# Substitutions at the interface of a minibinder and an ACT domain

A phenylalanine projects from a β-strand of the target, an ACT domain-containing protein from Methanonatronarchaeia, and several side chains of a 90-residue minibinder gather around it. All structures and all gains, losses or ties in affinity described here are computed, not measured.

Target sequence: MKLVKQVSVFLKNQPGELARLFKEIDDGGIDVSAFEIAEAGDFGVIRLITPEPERLKQKLGASDYTVSEVRVISINSGDVSRASAILGRSDINIEYAYSACHIDGENRVIMKVDDPEAGLNAIKK

Starting binder: MIKYEAYSNGKSIGPAEIEEDGDTIILKLGSDFEFIFQRSPDDPDEFVATNYYQGEGSSITLTRLSENVFFVEAVDSNSKIRYEFVVEPQ

Predicted starting complex, target first:
């Protein structure tokens, strides 16, 4: 278990904005180990985990994104029950959690779209 | 301890915390953002973010509008406002 940096990015909640963000990340050659999208009123908040948080902040800042960082606890999935119990007894609130699943060396990206069936069909083609 | 809320276009974007220490203001917005602002030499009510990597000519500023009301503005390299919000007591 360790503290790692999460890069947080404001993104307008409009079509195509996530694709634009990841194009900038890909153009920078920066690996993303996990990400999550949360809502903040009219904005989306993109939470990004990367081996290179300083490079990611520099790339996105230079592309005029509003970015920040917070420290988060990185734990193995097998430790979640024990760690959450310890945090609870310590009166430490868990504000949110998300997974970065590594199954047989594969990264998984889960996208929720407004029409899952149409979106899946589009991706398959 | 004043509990703050941030609003963009009249819609809440989350709870906020303001810490003031002399020429430094720390704004924590929700659970995802921490902005560290330093007082501008040009205006005692204006503070400029120092913990961001920015494109040339871009900025994130905090302006004190009153004792407990703040305005935050992110301006891009083309002088366009990317984000703005008001931080005020809940």
């Amino acid at each position: 278990m360790k503290l790692v940096k999460q890069v947080s990015v404001f993104l307008k909640n409009q079509p195509g904005e996530l694709a634009r963000l990841f194009k900038e990340i890909d153009d920078g050659g920066i690996d993303v180990s996990a990400f999550e999208i949360a809502e903040a009123g009219d904005f989306g908040v993109i939470r990004l985990i990367t081996p290179e948080p300083e490079r990611l902040k520099q790339k996105l800042g230079a592309s005029d994104y509003t970015v920040s960082e917070v420290r988060v606890i990185s734990i193995n999935s097998g430790d979640v029950s024990r760690a959450s119990a310890i945090l609870g007894r310590s009166d430490i609130n868990i504000e949110y959690a998300y997974s970065a699943c590594h199954i047989d060396g594969e990264n998984r990206v889960i996208m929720k779209v407004d029409d899952p069936e149409a979106g899946l069909n589009a991706i398959k083609k | 301890m004043i509990k703050y809320e941030a609003y963009s276009n009249g819609k809440s974007i989350g709870p906020a915390e303001i810490e003031e220490d002399g020429d430094t203001i720390i704004l924590k917005l929700g659970s995802d953002f921490e902005f560290i602002f330093q007082r501008s030499p040009d205006d005692p009510d204006e503070f400029v973010a120092t913990n961001y990597y920015q494109g040339e000519g871009s900025s994130i500023t905090l302006t004190r509008l009153s004792e407990n009301v703040f305005f935050v503005e992110a301006v891009d390299s083309n002088s366009k406002i990317r984000y703005e919000f008001v931080v005020e007591p809940q």

Each step makes substitutions in the best binder so far, called the parent, and is compared with it.

## The binder's fourth strand and its surroundings

The first step combines D to W at position 32 with Q to L at position 54. Binder D32 forms a salt bridge with target R47 and hydrogen bonds with Q6, S8 and Y96, while binder Q54 only grazes target G61 and A62. The pair is expected to reduce affinity greatly, and no reliable bound structure emerges. A bulky, uncharged ring in the aspartate's polar site is the likelier cause, though neither substitution is tested alone.

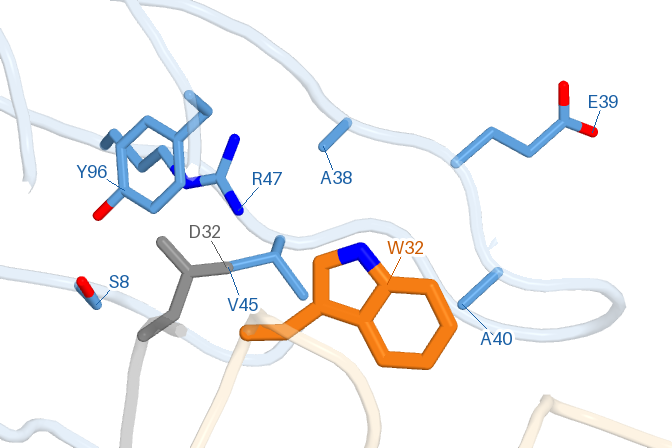
D to W at position 32 near target S8, R47 and Y96, with the old side chain gray, the new one orange and target residues blue. The close-ups each come from a single predicted structure, whose polar contacts are dashed; the discussion ignores those that don't recur across predictions.

Next come I to F at position 13 and E to Y at position 34. Binder I13 rests on target A40 and F43, and the backbone of binder E34 bonds to target S68. Affinity is expected to stay about the same, so the parent stands. F13 keeps both partners and adds target F10 and V45, suggesting room for a larger hydrophobic group. Y34 retains the backbone bond, which needs no particular side chain.

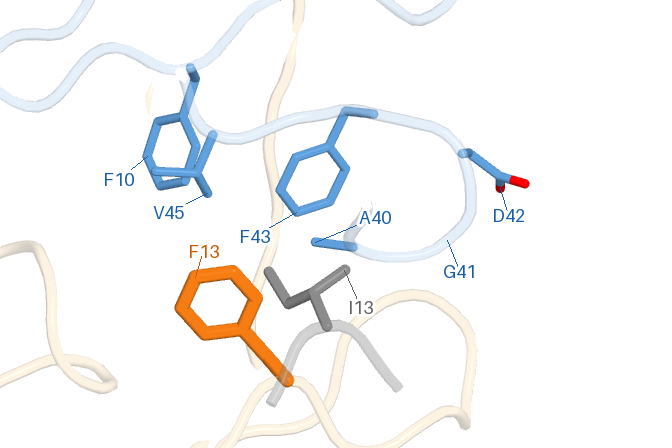
I to F at position 13, beside target F10, A40, F43 and V45.

Step 3 is F to R at position 33, where the ring lies against target S8, V9, F10, V45 and S68. This substitution alone is expected to reduce affinity sharply. The complex can no longer be modelled with confidence, probably because a charged group is poorly accommodated on this largely nonpolar patch.

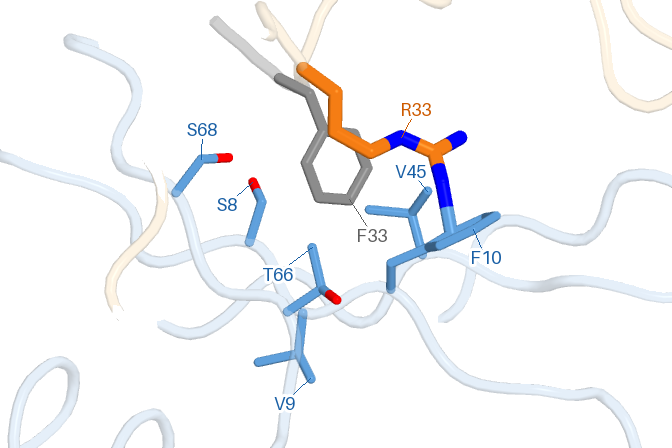
F to R at position 33, among target S8, V9, F10, V45 and S68.

Step 4 pairs S to T at position 31 with D to Q at position 76. Binder S31 hydrogen-bonds to target E95 and Y96, and binder D76 sits against the like-charged target D64. Little change in affinity is expected, and neither is kept. T31 loses its hydrogen bonds, whereas Q76 removes the repulsion and bonds to target T66. Gains and losses may cancel.

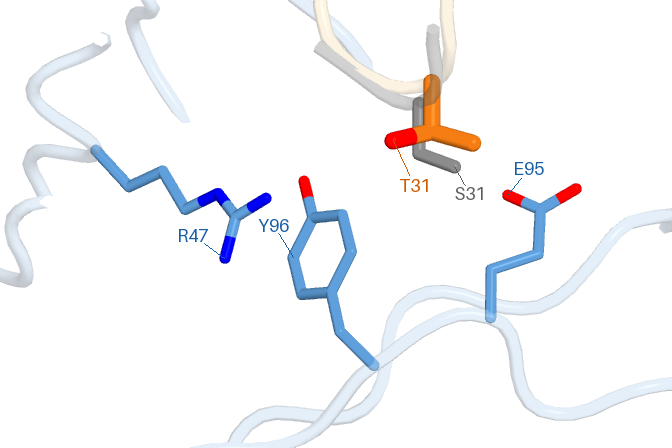
S to T at position 31, near target R47, E95 and Y96.

## Around target T66 and F10

In step 5, Y to F at position 52 removes the hydroxyl from a binder loop residue that scarcely reaches target T66 and V67. The substitution is expected to enhance affinity, and this design becomes the parent. F52 now lies against both residues, binder F33 reaches target T66, and the backbone bond to target S68 passes from binder E34 to D32. Losing the hydroxyl may let the loop settle closer.

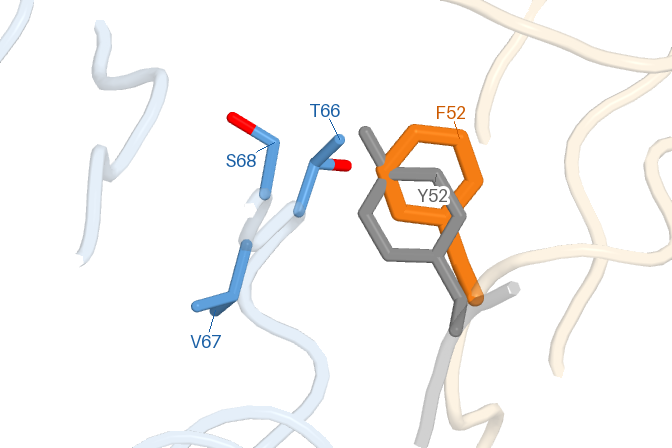
Y to F at position 52, beside target T66, V67 and S68.

The same site then receives F to Q at position 52, replacing the ring that covers target T66 and V67. Expected affinity is essentially unchanged, and F52 stays. Glutamine still touches T66 and hydrogen-bonds to the backbone of V67, so a polar bond can apparently stand in for some packing.

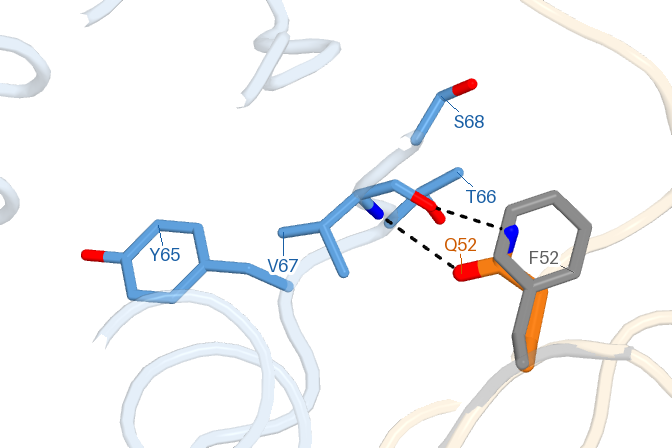
Q replacing F at position 52, along target Y65 to S68.

Step 7 introduces L to F at position 29 and Y to I at position 83. Both old residues contact target F10, and binder Y83 also touches F43 and hydrogen-bonds to T66. The pair is expected to be neutral and is set aside. Both replacements keep their packing partners. The bond to T66 disappears, perhaps offset by the larger F29 or by new bonds from binder Q54 and I81 to target Y65 and K12, respectively.

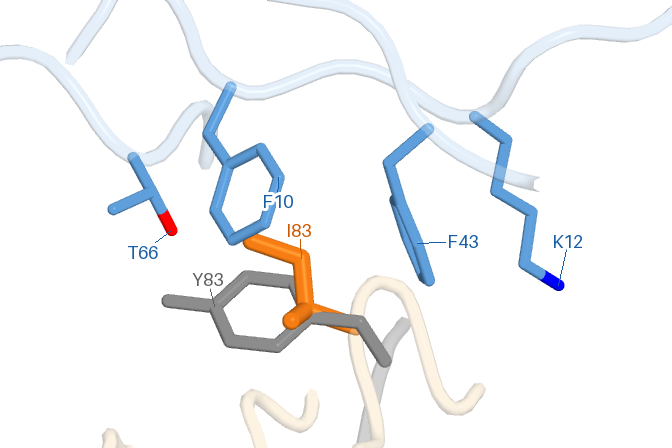
Y to I at position 83, near target F10, K12, F43 and T66.

Step 8 makes R to S at position 82 and F to V at position 85. Binder R82 hydrogen-bonds to target T66 and the backbone of D64, while binder F85 brushes target F10. Together they are expected to reduce affinity. S82 hardly reaches T66, V85 has no lasting contact, and binder L29 leaves F10. The shorter side chains probably cannot span the gap.

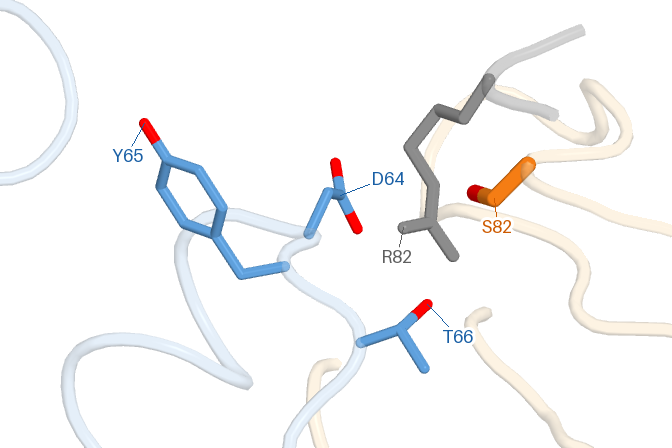
R to S at position 82, opposite target D64, Y65 and T66.

## The target's D42 loop and Q58 helix

With that parent retained, step 9 combines N to D at position 9 and F to Y at position 85. Binder N9 hydrogen-bonds to target D42, and binder F85 lies at the edge of target F10. A large reduction in affinity is expected. Y85 packs against F10, but D9 loses contact with the target and the binder's fourth strand reverts to its starting backbone bonds. Repulsion between the two aspartates is plausible, although the added hydroxyl may contribute.

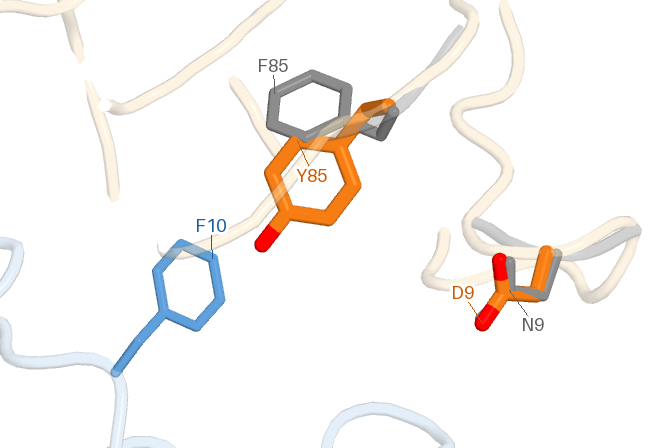
F to Y at position 85 and N to D at position 9, with target F10 drawn and the old binder superimposed on the new pose.

Step 10 brings K to R at position 11 and Y to I at position 53. Binder K11 forms a salt bridge with target D42, and binder Y53 leans on the helix at target Q58 and G61. These substitutions are expected to enhance affinity, and both pass into the new parent. R11 preserves the salt bridge, while I53 adds contact with target K57. The branched side chain may fit the helix better, but the credit cannot be divided between the two.

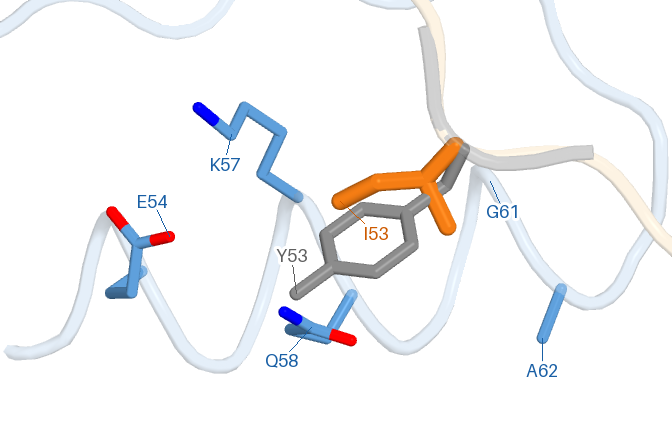
Y to I at position 53, against target K57, Q58, G61 and A62.

The neighbouring residue follows with Q to K at position 54, where glutamine makes only glancing contact with target G61 and D64. No appreciable effect on affinity is expected, and Q54 remains. Lysine is equally detached, which probably explains why its charge gains nothing from D64.

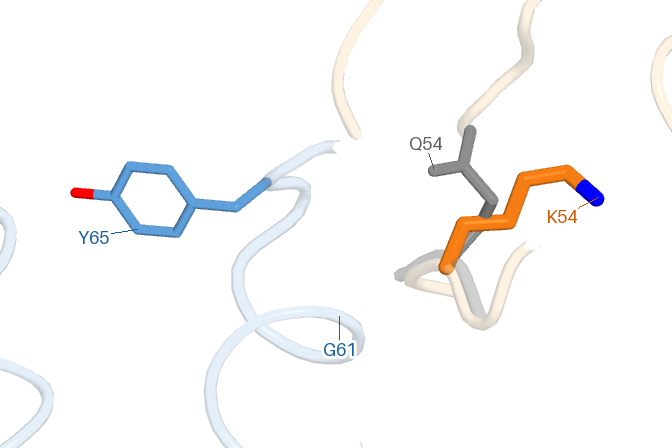
Q to K at position 54, near target G61 and Y65.

## The hydrophobic face and the D64 loop

Step 12 joins I to M at position 13 with G to H at position 55. Binder I13 contacts target A40 and F43, and the backbone of binder G55 bonds to target G61 and D64. The combination is expected to reduce affinity and is dropped. M13 trades A40 for F10, while H55 touches A62 and D64 but loses the backbone bonds. Glycine may permit a close approach that histidine obstructs.

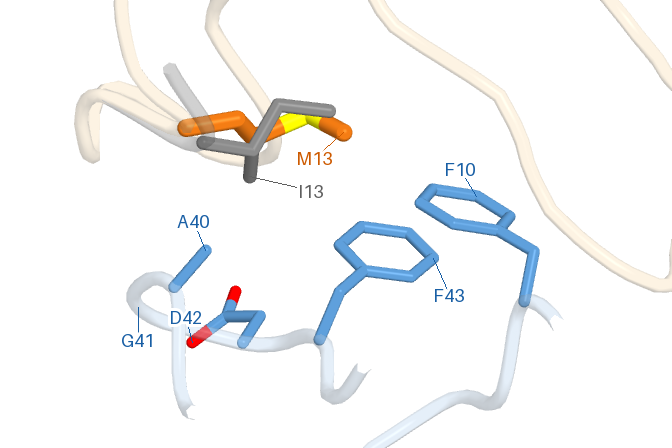
I to M at position 13, beside target F10, A40 and F43.

Step 13 makes F to Y at position 35 and F to W at position 52. Both original rings touch target T66, and binder F52 also meets V67. Expected affinity falls. The new rings keep these contacts and W52 extends to target S68, while binder S58 loses its bond to target D64. These contacts offer no clear explanation.

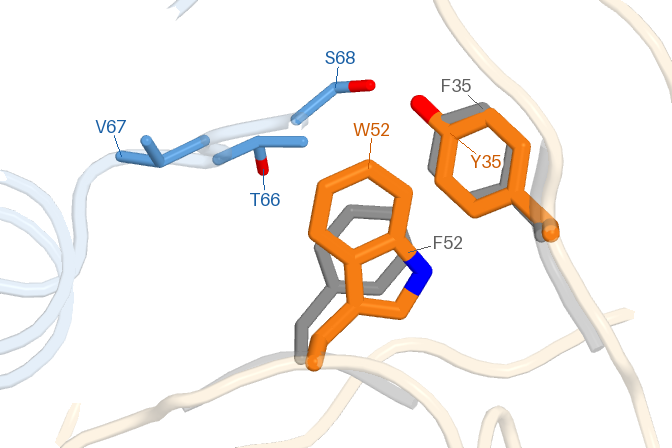
F to W at position 52 and F to Y at position 35, around target T66, V67 and S68.

In step 14, F to I at position 33 accompanies G to H at position 55. Binder F33 spans the target from F10 to S68, and binder G55 bonds to target G61 and D64. This pair is expected to reduce affinity. I33 retains only target S8 and F10, binder F35 leaves target T66, and H55 again lacks the backbone bonds. Isoleucine seems too small for the patch, though histidine could account for the loss.

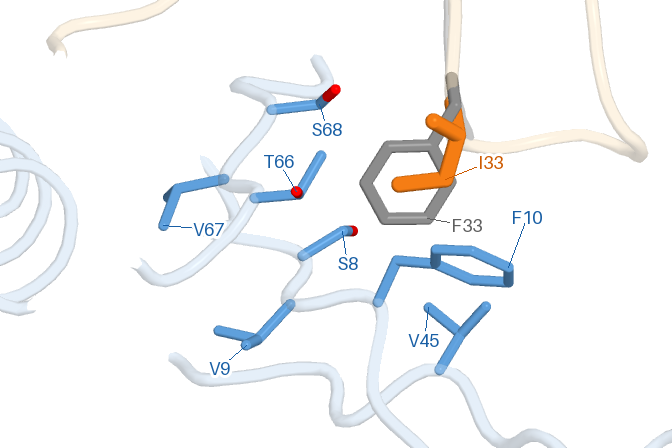
F to I at position 33, facing target S8, V9, F10, V45 and S68.

Step 15 tests Y to F at position 83 alone, removing the hydroxyl bonded to target T66 from a ring that also contacts F10 and F43. A reduction in affinity is expected. F83 keeps the packing but not the bond, so the hydroxyl appears useful. The tie in step 7 suggests that its loss can be compensated.

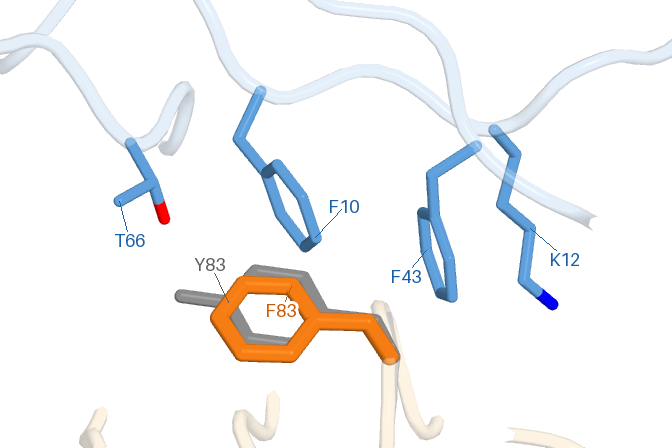
Y to F at position 83, among target F10, K12, F43 and T66.

Step 16 combines I to V at position 13 and Y to L at position 83, replacing binder residues that share target F43 and reach A40 and T66, respectively. The result is expected to bind more weakly than the parent. V13 touches only target F10, and L83 keeps its packing without the hydrogen bond. Either loss could be responsible.

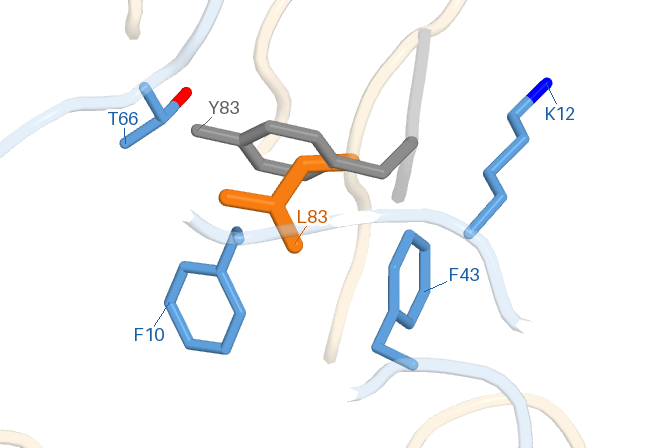
Y to L at position 83, near target F10, K12, F43 and T66.

Step 17 is I to R at position 13, on the nonpolar surface of target A40 and F43. It is expected to reduce affinity severely. R13 touches only F43, binder R11 loses its salt bridge, and binder S8 and L29 leave target F43 and F10, respectively. The long, charged side chain apparently unsettles the whole cluster.

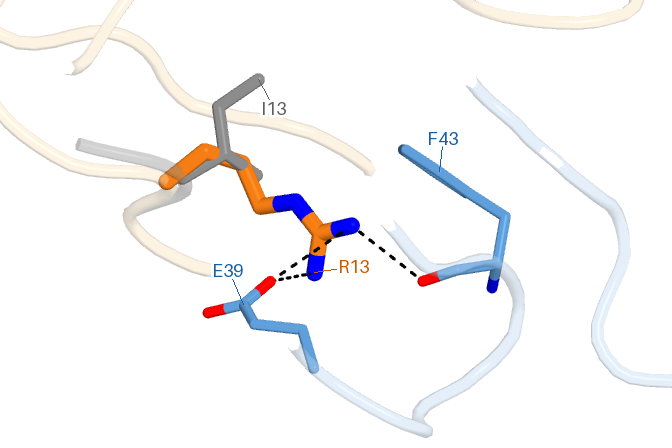
I to R at position 13, near target E39 and F43, with the old binder superimposed on the new pose.

Step 18 makes Q to E at position 38 and S to A at position 58. Binder Q38 has no persistent target contact, while binder S58 hydrogen-bonds to target D64. The pair is expected to enhance affinity, and both are kept. E38 remains out of contact and A58 only skims D64, so the contacts do not explain the gain.

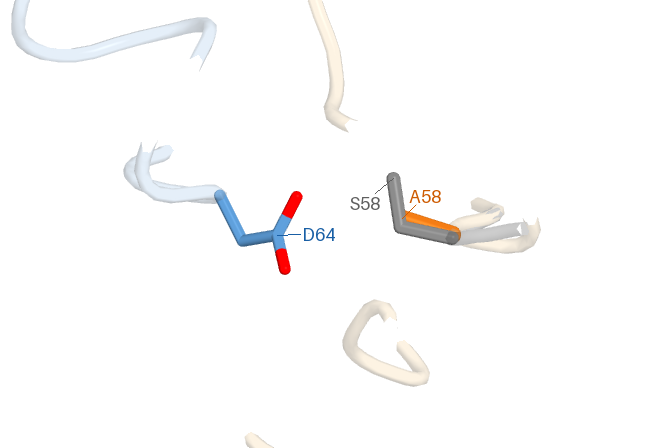
S to A at position 58, opposite target D64.

## What the target asks of a binder

The best design carries F52, R11, I53, E38 and A58 from steps 5, 10 and 18. Its interface is confidently modelled, and it is expected to enhance affinity greatly over the starting binder.

Final binder: MIKYEAYSNGRSIGPAEIEEDGDTIILKLGSDFEFIFERSPDDPDEFVATNFIQGEGASITLTRLSENVFFVEAVDSNSKIRYEFVVEPQ

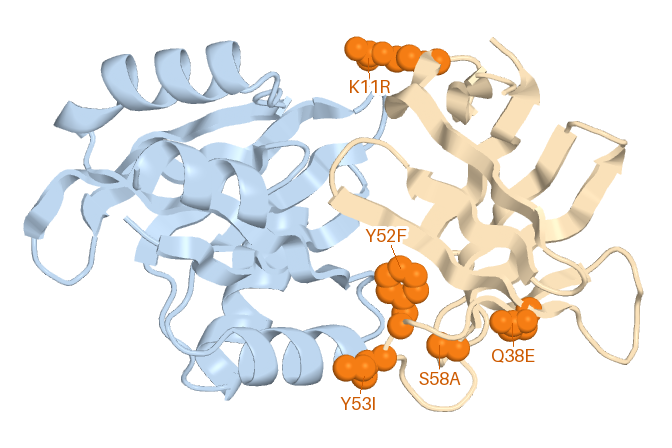
The final complex, with the target pale blue, the binder pale orange and side chains that differ from the start as orange spheres.

The predictions favor a hydrophobic centre around target F10, F43, V45 and T66. It is supplied by binder F33, by Y83 with its hydroxyl, and by a nonpolar residue at position 13 that reaches target A40, as isoleucine and phenylalanine do. Binder position 52 suits phenylalanine or glutamine against target T66 and V67.

Around this centre, on the evidence of paired substitutions, they favor binder D32 facing target R47, N9 and a basic residue at position 11 near target D42, I53 on the helix, and G55 and R82 beside target D64. The clearest thing to avoid is arginine at binder position 13 or 33. Tryptophan at 32 or 52, aspartate at 9, histidine at 55 and shortened side chains at 82 and 85 are also suspect, although each is tested only alongside another substitution.